A patch of greasy side chains, bordered by acidic groups and a stretch of exposed backbone, poses a mixed chemical problem: a binder has to cover the nonpolar surface without stranding the polar groups around it. Here the patch belongs to a MerR family transcriptional regulator from Cytophagales, and the binder is a helical miniprotein of 91 residues.

Target: MMENSSLIAIDAFCSFHNVDISFVSSIQEQDLITIVFVEETGFIQEEKLPLLEKIVRLYKELEINPEGIGVVLHLLDRIDFLQKENQSLKRRLSRLESLEGNL

Starting binder: SANDLKAMGLLNGLRYFYRDDPEMMKYVDKTFDALKTYIELKEQGSIKAMIDLITSLAELTIFIYENAEKYEKAINILKMLIDQVGKAIAD

Modelled complex:
């Protein structure tokens, strides 16, 4: 059960990580994060902060632009999916091999 | 109000960024609880809630500046928070 988390001010995030607010806008344009607006003030849901911090690391440490970050994150998701499918297939094959050994 | 929500959002930022720092979290959580109580009791005119908020914010401020090298990244957030709490109290 996920509890509704706190809303973190975008200004706090940008100040802490020393990034321009225009960077956050660019990430939003790539559909990588959702910004919650209340009366012109932007907030980020706490559960989305780890993702946005990962994006900042890609941007600053690897110098990958927002468009490229979207591609990198997508490919990492695909790799994770395929690794999980491979593990599932290995478990099913192992069960079949166990059945053959018992025959 | 908008002033209240932004102050909460700035404090939520500090709570997130310093979540693994128990000493800092002591002051941040005290200020957060005081702000939450102030917002709840604001229309009743609670002077105690206002004093508790100002006091906790002052304690947080002193703690951060006494350890300014460690908390360099929090200083601008703190300045924004002081400004925003001042606006919320002036309402």
């Amino acid at each position: 059960m996920m509890e509704n988390s706190s809303l973190i001010a975008i200004d706090a995030f940008c100040s802490f990580h020393n990034v321009d607010i225009s960077f956050v806008s660019s990430i939003q344009e790539q559909d990588l994060i959702t910004i919650v607006f209340v009366e012109e003030t932007g907030f980020i849901q706490e559960e989305k902060l780890p993702l946005l911090e990962k994006i900042v690391r890609l941007y600053k440490e690897l110098e990958i632009n927002p468009e490229g970050i979207g591609v990198v994150l997508h490919l990492l998701d695909r790799i994770d999916f395929l690794q999980k499918e491979n593990q599932s297939l290995k478990r099913r094959l192992s069960r079949l091999e166990s059945l053959e050994g018992n025959l | 109000s908008a002033n209240d929500l932004k102050a909460m959002g700035l404090l939520n930022g500090l709570r997130y960024f310093y979540r693994d720092d128990p000493e800092m979290m002591k002051y941040v959580d005290k200020t957060f609880d005081a702000l939450k109580t102030y917002i709840e009791l604001k229309e009743q005119g609670s002077i105690k809630a206002m004093i508790d908020l100002i006091t906790s914010l002052a304690e947080l401020t002193i703690f951060i500046y006494e350890n300014a090298e460690k908390y360099e990244k929090a200083i601008n957030i703190l300045k924004m928070l002081i400004d925003q709490v001042g606006k919320a109290i002036a309402d």

However plausible they look, all the structures and binding effects here are computed, not measured. Each candidate carries substitutions in the baseline, the best binder so far. At the outset, the binder's first helix supplies most of the interface, with its fourth helix alongside.

## Positions 17 and 18

Changing F to H at position 17 and Y to I at position 18 appears to impair predicted binding severely. In the baseline's first helix, F17 rests against target A12, F13 and F16, and binder Y18 also meets target F16. The candidate cannot be placed reliably on the target. Poorer aromatic packing is a likely cause, though either substitution could be responsible.

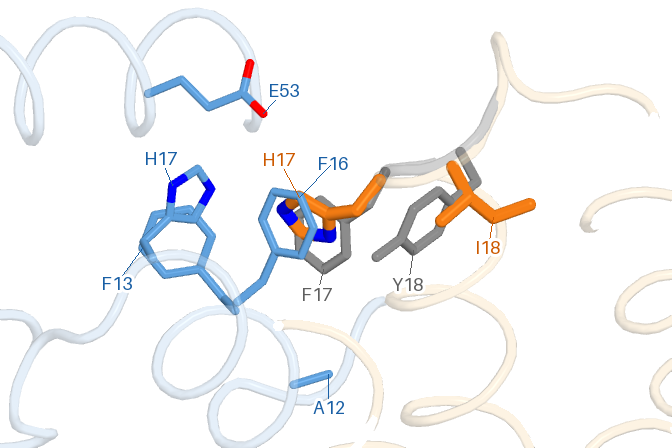
F to H at position 17 and Y to I at position 18 near target A12, F13 and F16, with old side chains gray, new ones orange and target residues blue. The close-ups each come from a single predicted structure, whose polar contacts are dashed; some don't hold up in repeat predictions, and the text doesn't count them.

## Positions 73 and 77

Basically, K to R at position 73 with I to V at position 77 leaves predicted binding about where it was. On helix 4, R73 keeps the contact with target F16 and adds a hydrogen bond to its backbone. The shorter V77 retains target A12 but loses F16, so gain and loss may cancel. Neither substitution is kept.

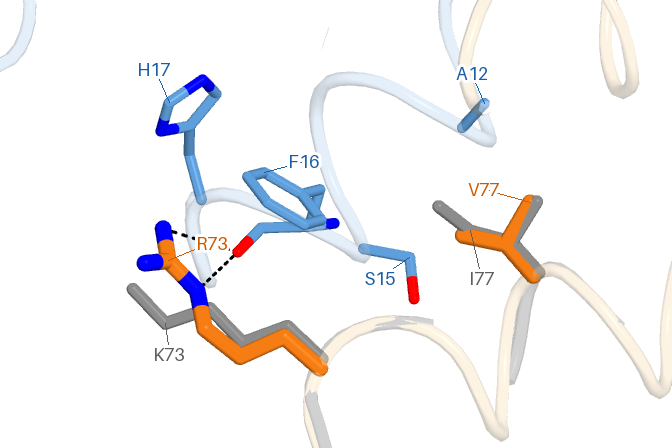
K to R at position 73 and I to V at position 77, beside target A12 and F16.

## Position 16

In the variant with Y to D at position 16, the modelled interaction is greatly weakened. Binder Y16 lies against target I8, E46, L49 and E53, hydrogen-bonding to E53. With aspartate, no dependable binding arrangement emerges, plausibly because the ring is gone and a negative charge would face the glutamates.

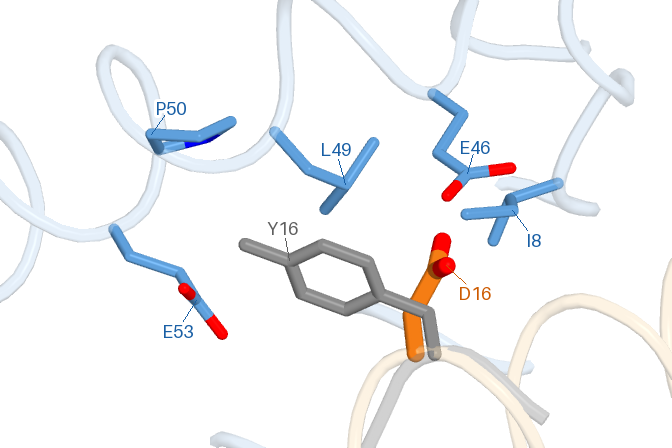
Y to D at position 16, overlaid on the baseline pose near target I8, E46, L49 and E53.

## Position 38

Once Y to F at position 38 is introduced, the predicted interaction strengthens. This removes a hydroxyl from helix 2, where neither residue touches the target consistently, so the contacts do not explain the gain. F38 joins the baseline.

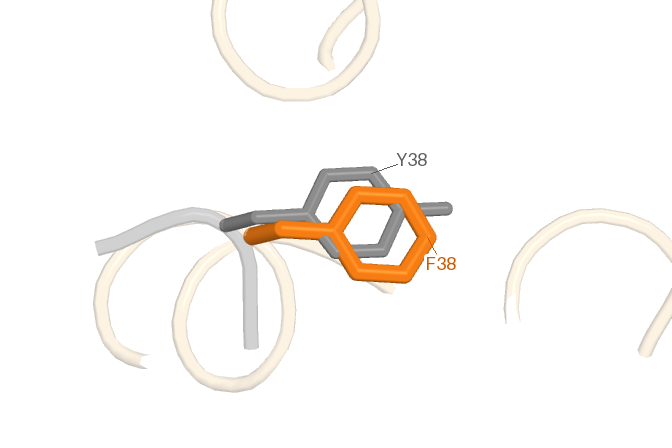
Y to F at position 38, with no target residue close enough to draw.

## Positions 5, 50 and 62

Combining L to V at position 5, M to K at position 50 and I to T at position 62 yields a binder expected to grip more firmly than the baseline. Binder L5 meets target V38, while V5 meets both V38 and F43. Positions 50 and 62, on helix 3, have no lasting target contact. The broader packing may help, but the credit belongs to the trio, and all three carry forward.

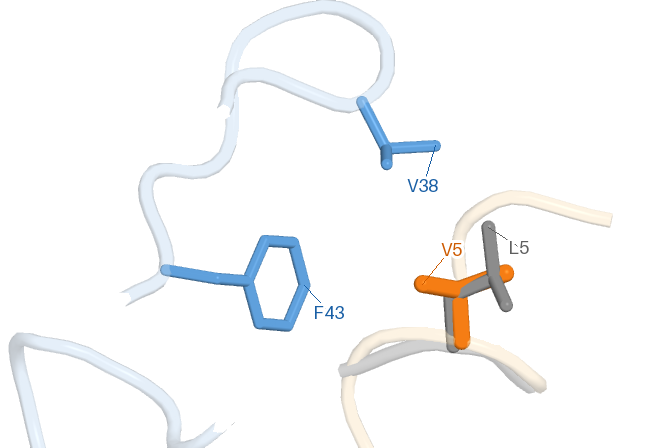
L to V at position 5, beside target V38 and F43.

## Position 11

Changing L to V at position 11 appears to have little effect on predicted binding. Neither side chain engages the target steadily. Nearby, binder L10 loses contact with target A12, and binder N12 with target S6, suggesting those touches are dispensable. The baseline keeps leucine.

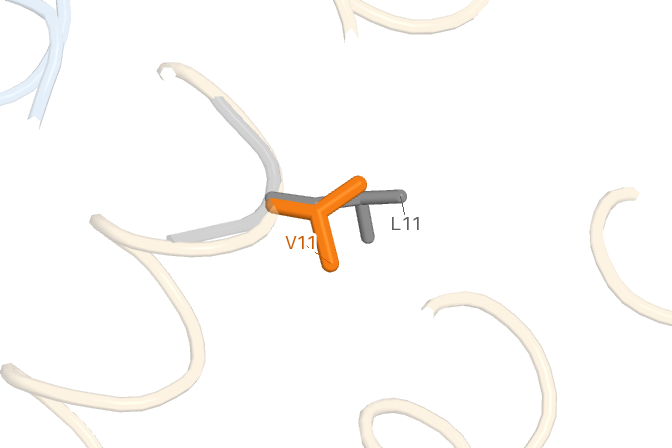
L to V at position 11, with no target residue in drawing range.

## Positions 12, 17 and 73

Together, N to Y at position 12, F to L at position 17 and K to Q at position 73 push predicted binding sharply downward. Binder N12 hydrogen-bonds to the backbone of target L7, while binder F17 and K73 both touch target F16. The candidate has no trustworthy placement, perhaps because both regions are disturbed at once.

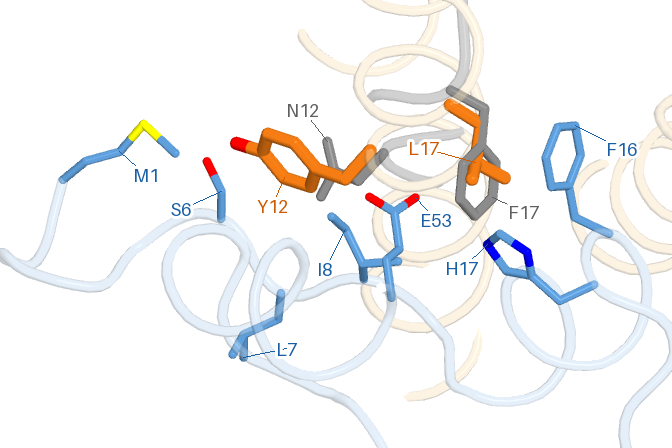
N to Y at position 12 and F to L at position 17, near target L7, I8 and F16.

## Position 56

In the variant with S to A at position 56, the computed interaction is weakened. This helix 3 position has no regular contact with the target before or after losing its hydroxyl, leaving the decline unexplained. Serine stays.

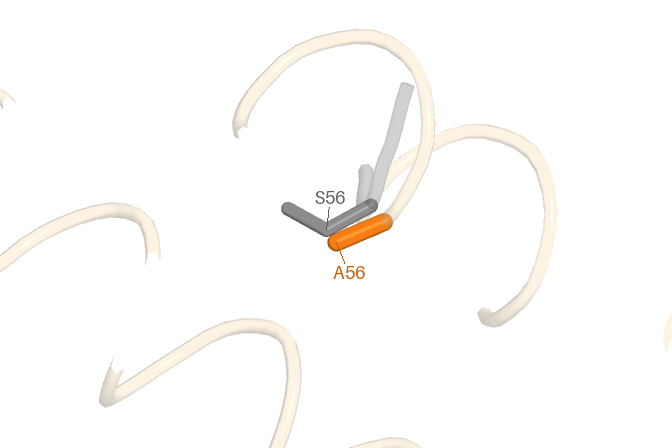
S to A at position 56, with no target residue near enough to show.

## Position 18

Once Y to K at position 18 is introduced, the predicted interaction weakens drastically. Binder Y18 leans on target F16, and with lysine the complex becomes uncertain. A flexible, charged chain is probably a poor replacement for a ring beside that phenylalanine.

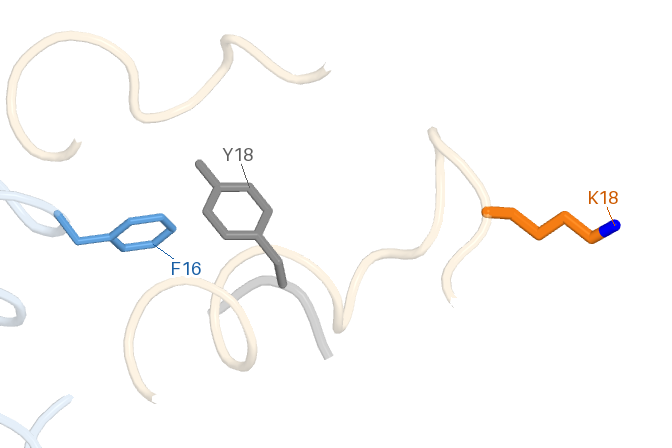
Y to K at position 18, overlaid on the baseline pose beside target F16.

## Positions 16 and 76

Pairing Y to N at position 16 with N to S at position 76 yields a binder predicted to grip far less firmly than the baseline. No reliable complex emerges. Binder N76 only grazes target S15, so Y16 is the likelier loss. Asparagine is neutral, which hints that aspartate's earlier trouble goes beyond charge to the missing ring and hydroxyl.

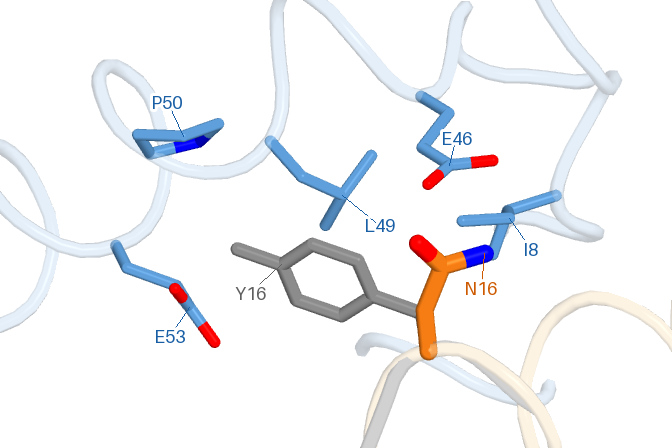
Y to N at position 16, overlaid on the baseline pose near target I8, L49 and E53.

## Positions 2, 10 and 80

Changing A to T at position 2, L to H at position 10 and M to S at position 80 appears to impair modelled binding badly. New hydrogen bonds form from binder T2 to target E39 and from binder H10 to target D11. However, position 10 loses target A12, S80 only brushes D11 where methionine packed, and binder K6 loses its salt bridge to D11. The added bonds, which compete with water, may not repay those losses.

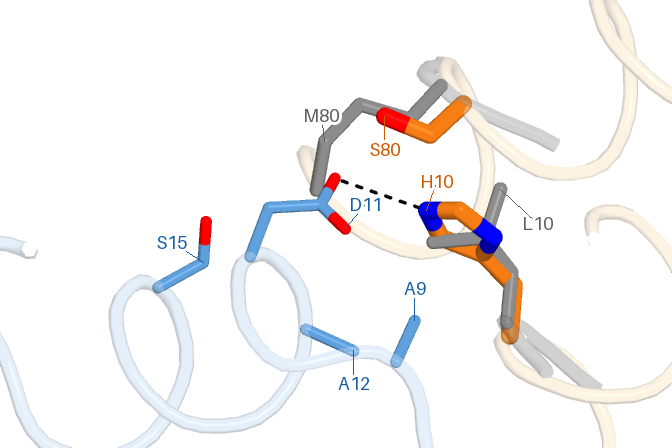
L to H at position 10 and M to S at position 80, near target A9, D11 and A12.

## Positions 13 and 77

Basically, G to L at position 13 with I to Y at position 77 drives predicted binding far down. Binder G13 skims target I8 and A12, and binder I77 sits against target A12 and F16. Enlarging both could crowd the area around A12, though the candidate's placement is too uncertain to confirm it.

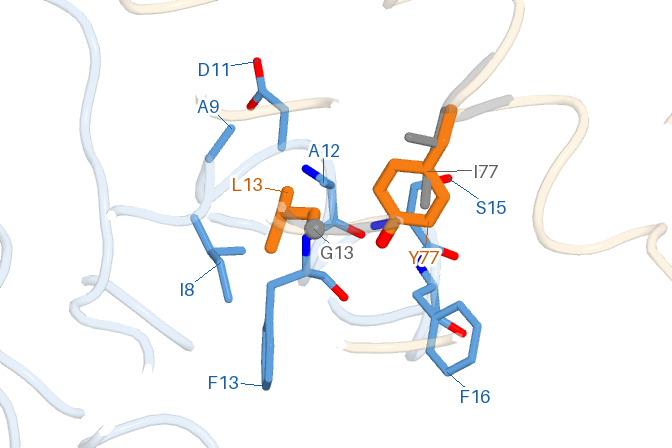
G to L at position 13 and I to Y at position 77, overlaid on the baseline pose near target I8, A12 and F16.

## Positions 6, 9 and 12

In the variant with K to Y at position 6, G to Y at position 9 and N to F at position 12, the predicted interaction is much weaker. The baseline's K6 forms a salt bridge with target D11, its G9 bonds backbone to backbone with target A9, and its N12 bonds to target L7. The candidate finds no convincing fit. Its rings remove the charge and amide, and may hold the backbones apart.

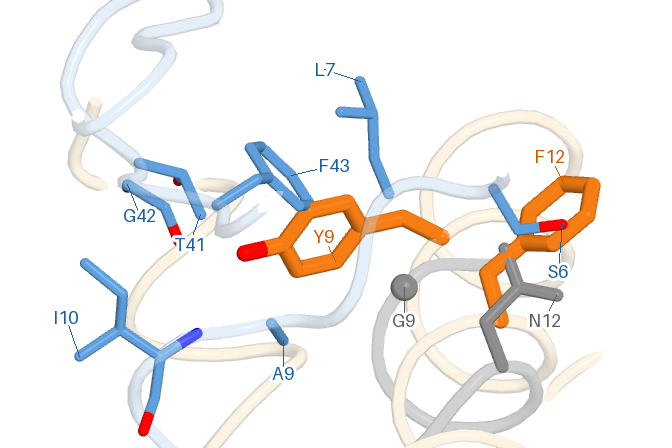
G to Y at position 9 and N to F at position 12, overlaid on the baseline pose near target L7, A9 and F43.

## Positions 2, 12 and 73

Once A to H at position 2, N to Q at position 12 and K to M at position 73 are introduced, the modelled interaction weakens. Position 2 trades contact with target E39 for a hydrogen bond to target T41, and M73 still meets target F16. Binder Q12 keeps target I8 but loses S6 and the L7 backbone bond. Its extra methylene may misplace the amide, although that effect is not isolated.

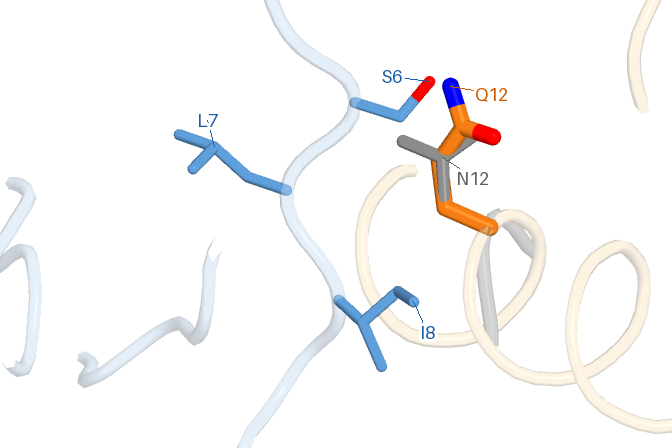
N to Q at position 12, beside target S6, L7 and I8.

## Positions 2, 12 and 17

Combining A to E at position 2, N to W at position 12 and F to S at position 17 yields a far looser predicted grip than the baseline's. The binding geometry is unresolved, and each substitution is suspect: glutamate would sit near target E39, tryptophan replaces the amide that bonds to target L7, and serine offers little cover for the target's phenylalanines.

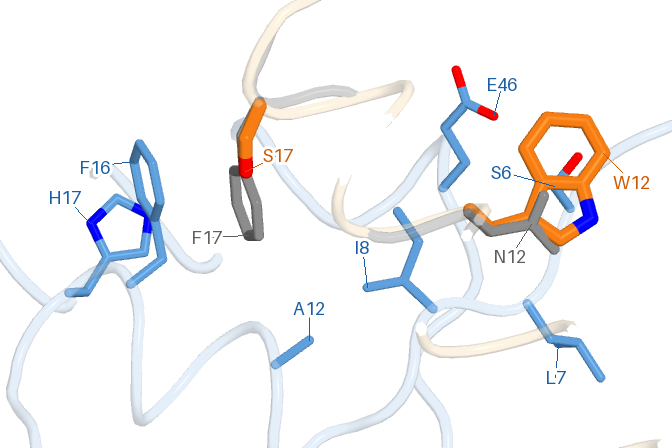
N to W at position 12 and F to S at position 17, overlaid on the baseline pose near target L7, A12 and F16.

## Positions 8, 17 and 18

Changing M to W at position 8, F to E at position 17 and Y to H at position 18 appears to impair computed binding greatly. Binder M8 has no persistent target contact, but F17 and Y18 both cover target F16. No credible complex results, consistent with polar replacements suiting this greasy surface poorly, though W8 may contribute.

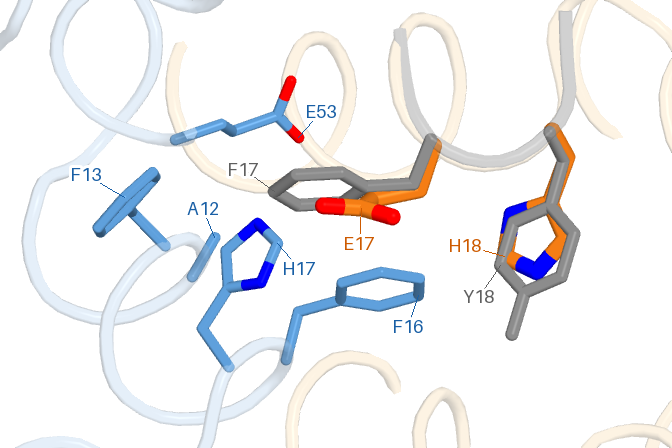
F to E at position 17 and Y to H at position 18, overlaid on the baseline pose near target F13 and F16.

## Positions 5 and 17

Together, V to E at position 5 and F to A at position 17 push predicted binding steeply downward. The first puts charge where valine meets target V38 and F43. The second deletes the ring facing target A12, F13 and F16. Either could explain why the candidate lacks a well-defined placement.

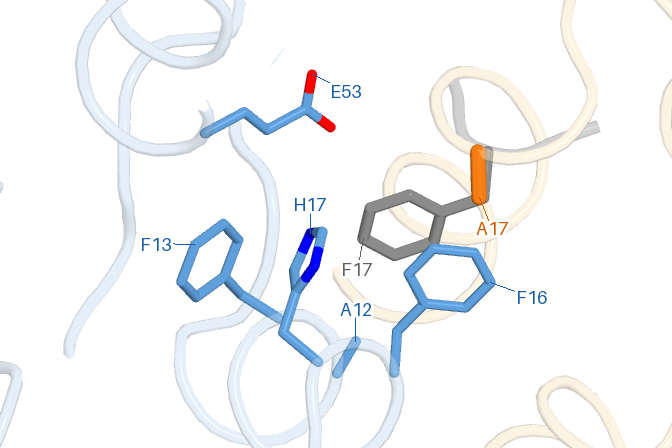
F to A at position 17, near target A12, F13 and F16.

## Positions 58 and 72

In the variant with A to P at position 58 and E to S at position 72, the predicted interaction is strengthened. Neither position, on helices 3 and 4 respectively, holds a steady target contact before or after, so the interface offers no direct explanation. Proline usually strains a helix, making this a result to generalize cautiously. Both substitutions enter the baseline.

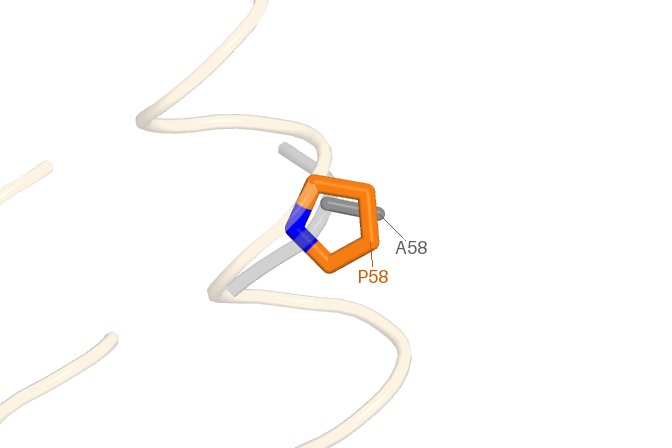
A to P at position 58, with no target residue close enough to appear.

## Positions 13, 16 and 17

Once G to F at position 13, Y to M at position 16 and F to V at position 17 are introduced, the predicted interaction weakens sharply. The binder's new F13 reaches target I8, A12, F13, F16 and L49. But binder M16 gives up target I8 and E53, including the hydrogen bond, and binder V17 retains only target F16. A new ring apparently cannot stand in for the original pair.

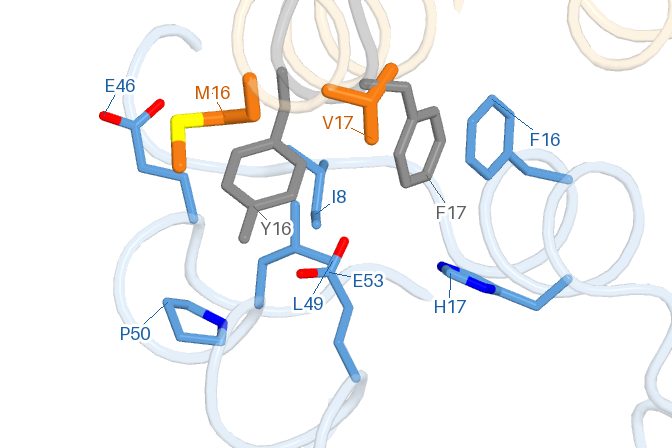
Y to M at position 16 and F to V at position 17, near target F16, E46, L49 and E53.

## The resulting binder

The best design overall carries V5, F38, K50, P58, T62 and S72, and is predicted to bind far better than the start, with a confidently modelled interface.

Final binder: SANDVKAMGLLNGLRYFYRDDPEMMKYVDKTFDALKTFIELKEQGSIKAKIDLITSLPELTTFIYENAEKYSKAINILKMLIDQVGKAIAD

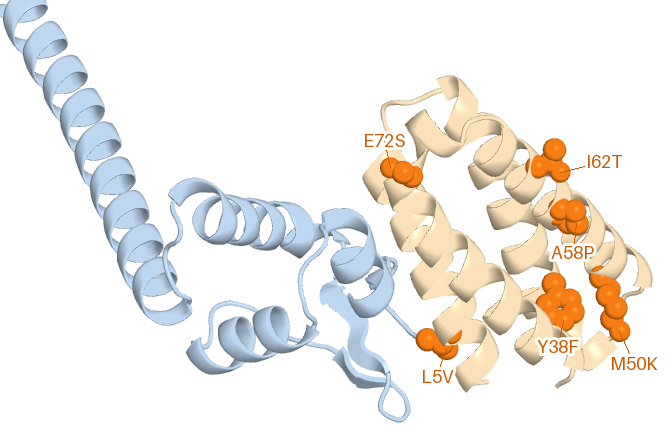
The final complex, with the target pale blue, the binder pale orange and side chains that differ from the start as orange spheres.

## What this target wants

The predictions favor an aromatic cluster on the binder's first helix: Y16 to cover target I8 and L49 and bond to E53, F17 to cover target A12, F13 and F16, and Y18 to flank F16. Single substitutions support Y16 and Y18, while the case for F17 rests on combinations.

Along the target's backbone, they favor keeping binder G9 and the short amide of N12, with glycine at 13. Around the edges, nonpolar side chains fit at binder positions 5, 10, 77 and 80, and lysine or arginine at 73. Binder K6 still touches target T41 in the final design, though its salt bridge is absent.

The predictions disfavor swapping the cluster's rings for small or charged residues, adding bulk at 9, 12 or 13, and trading packing for hydrogen bonds, though the last two lessons come from grouped substitutions. They also favor exploring beyond the interface: of the retained substitutions, only V5 steadily touches the target.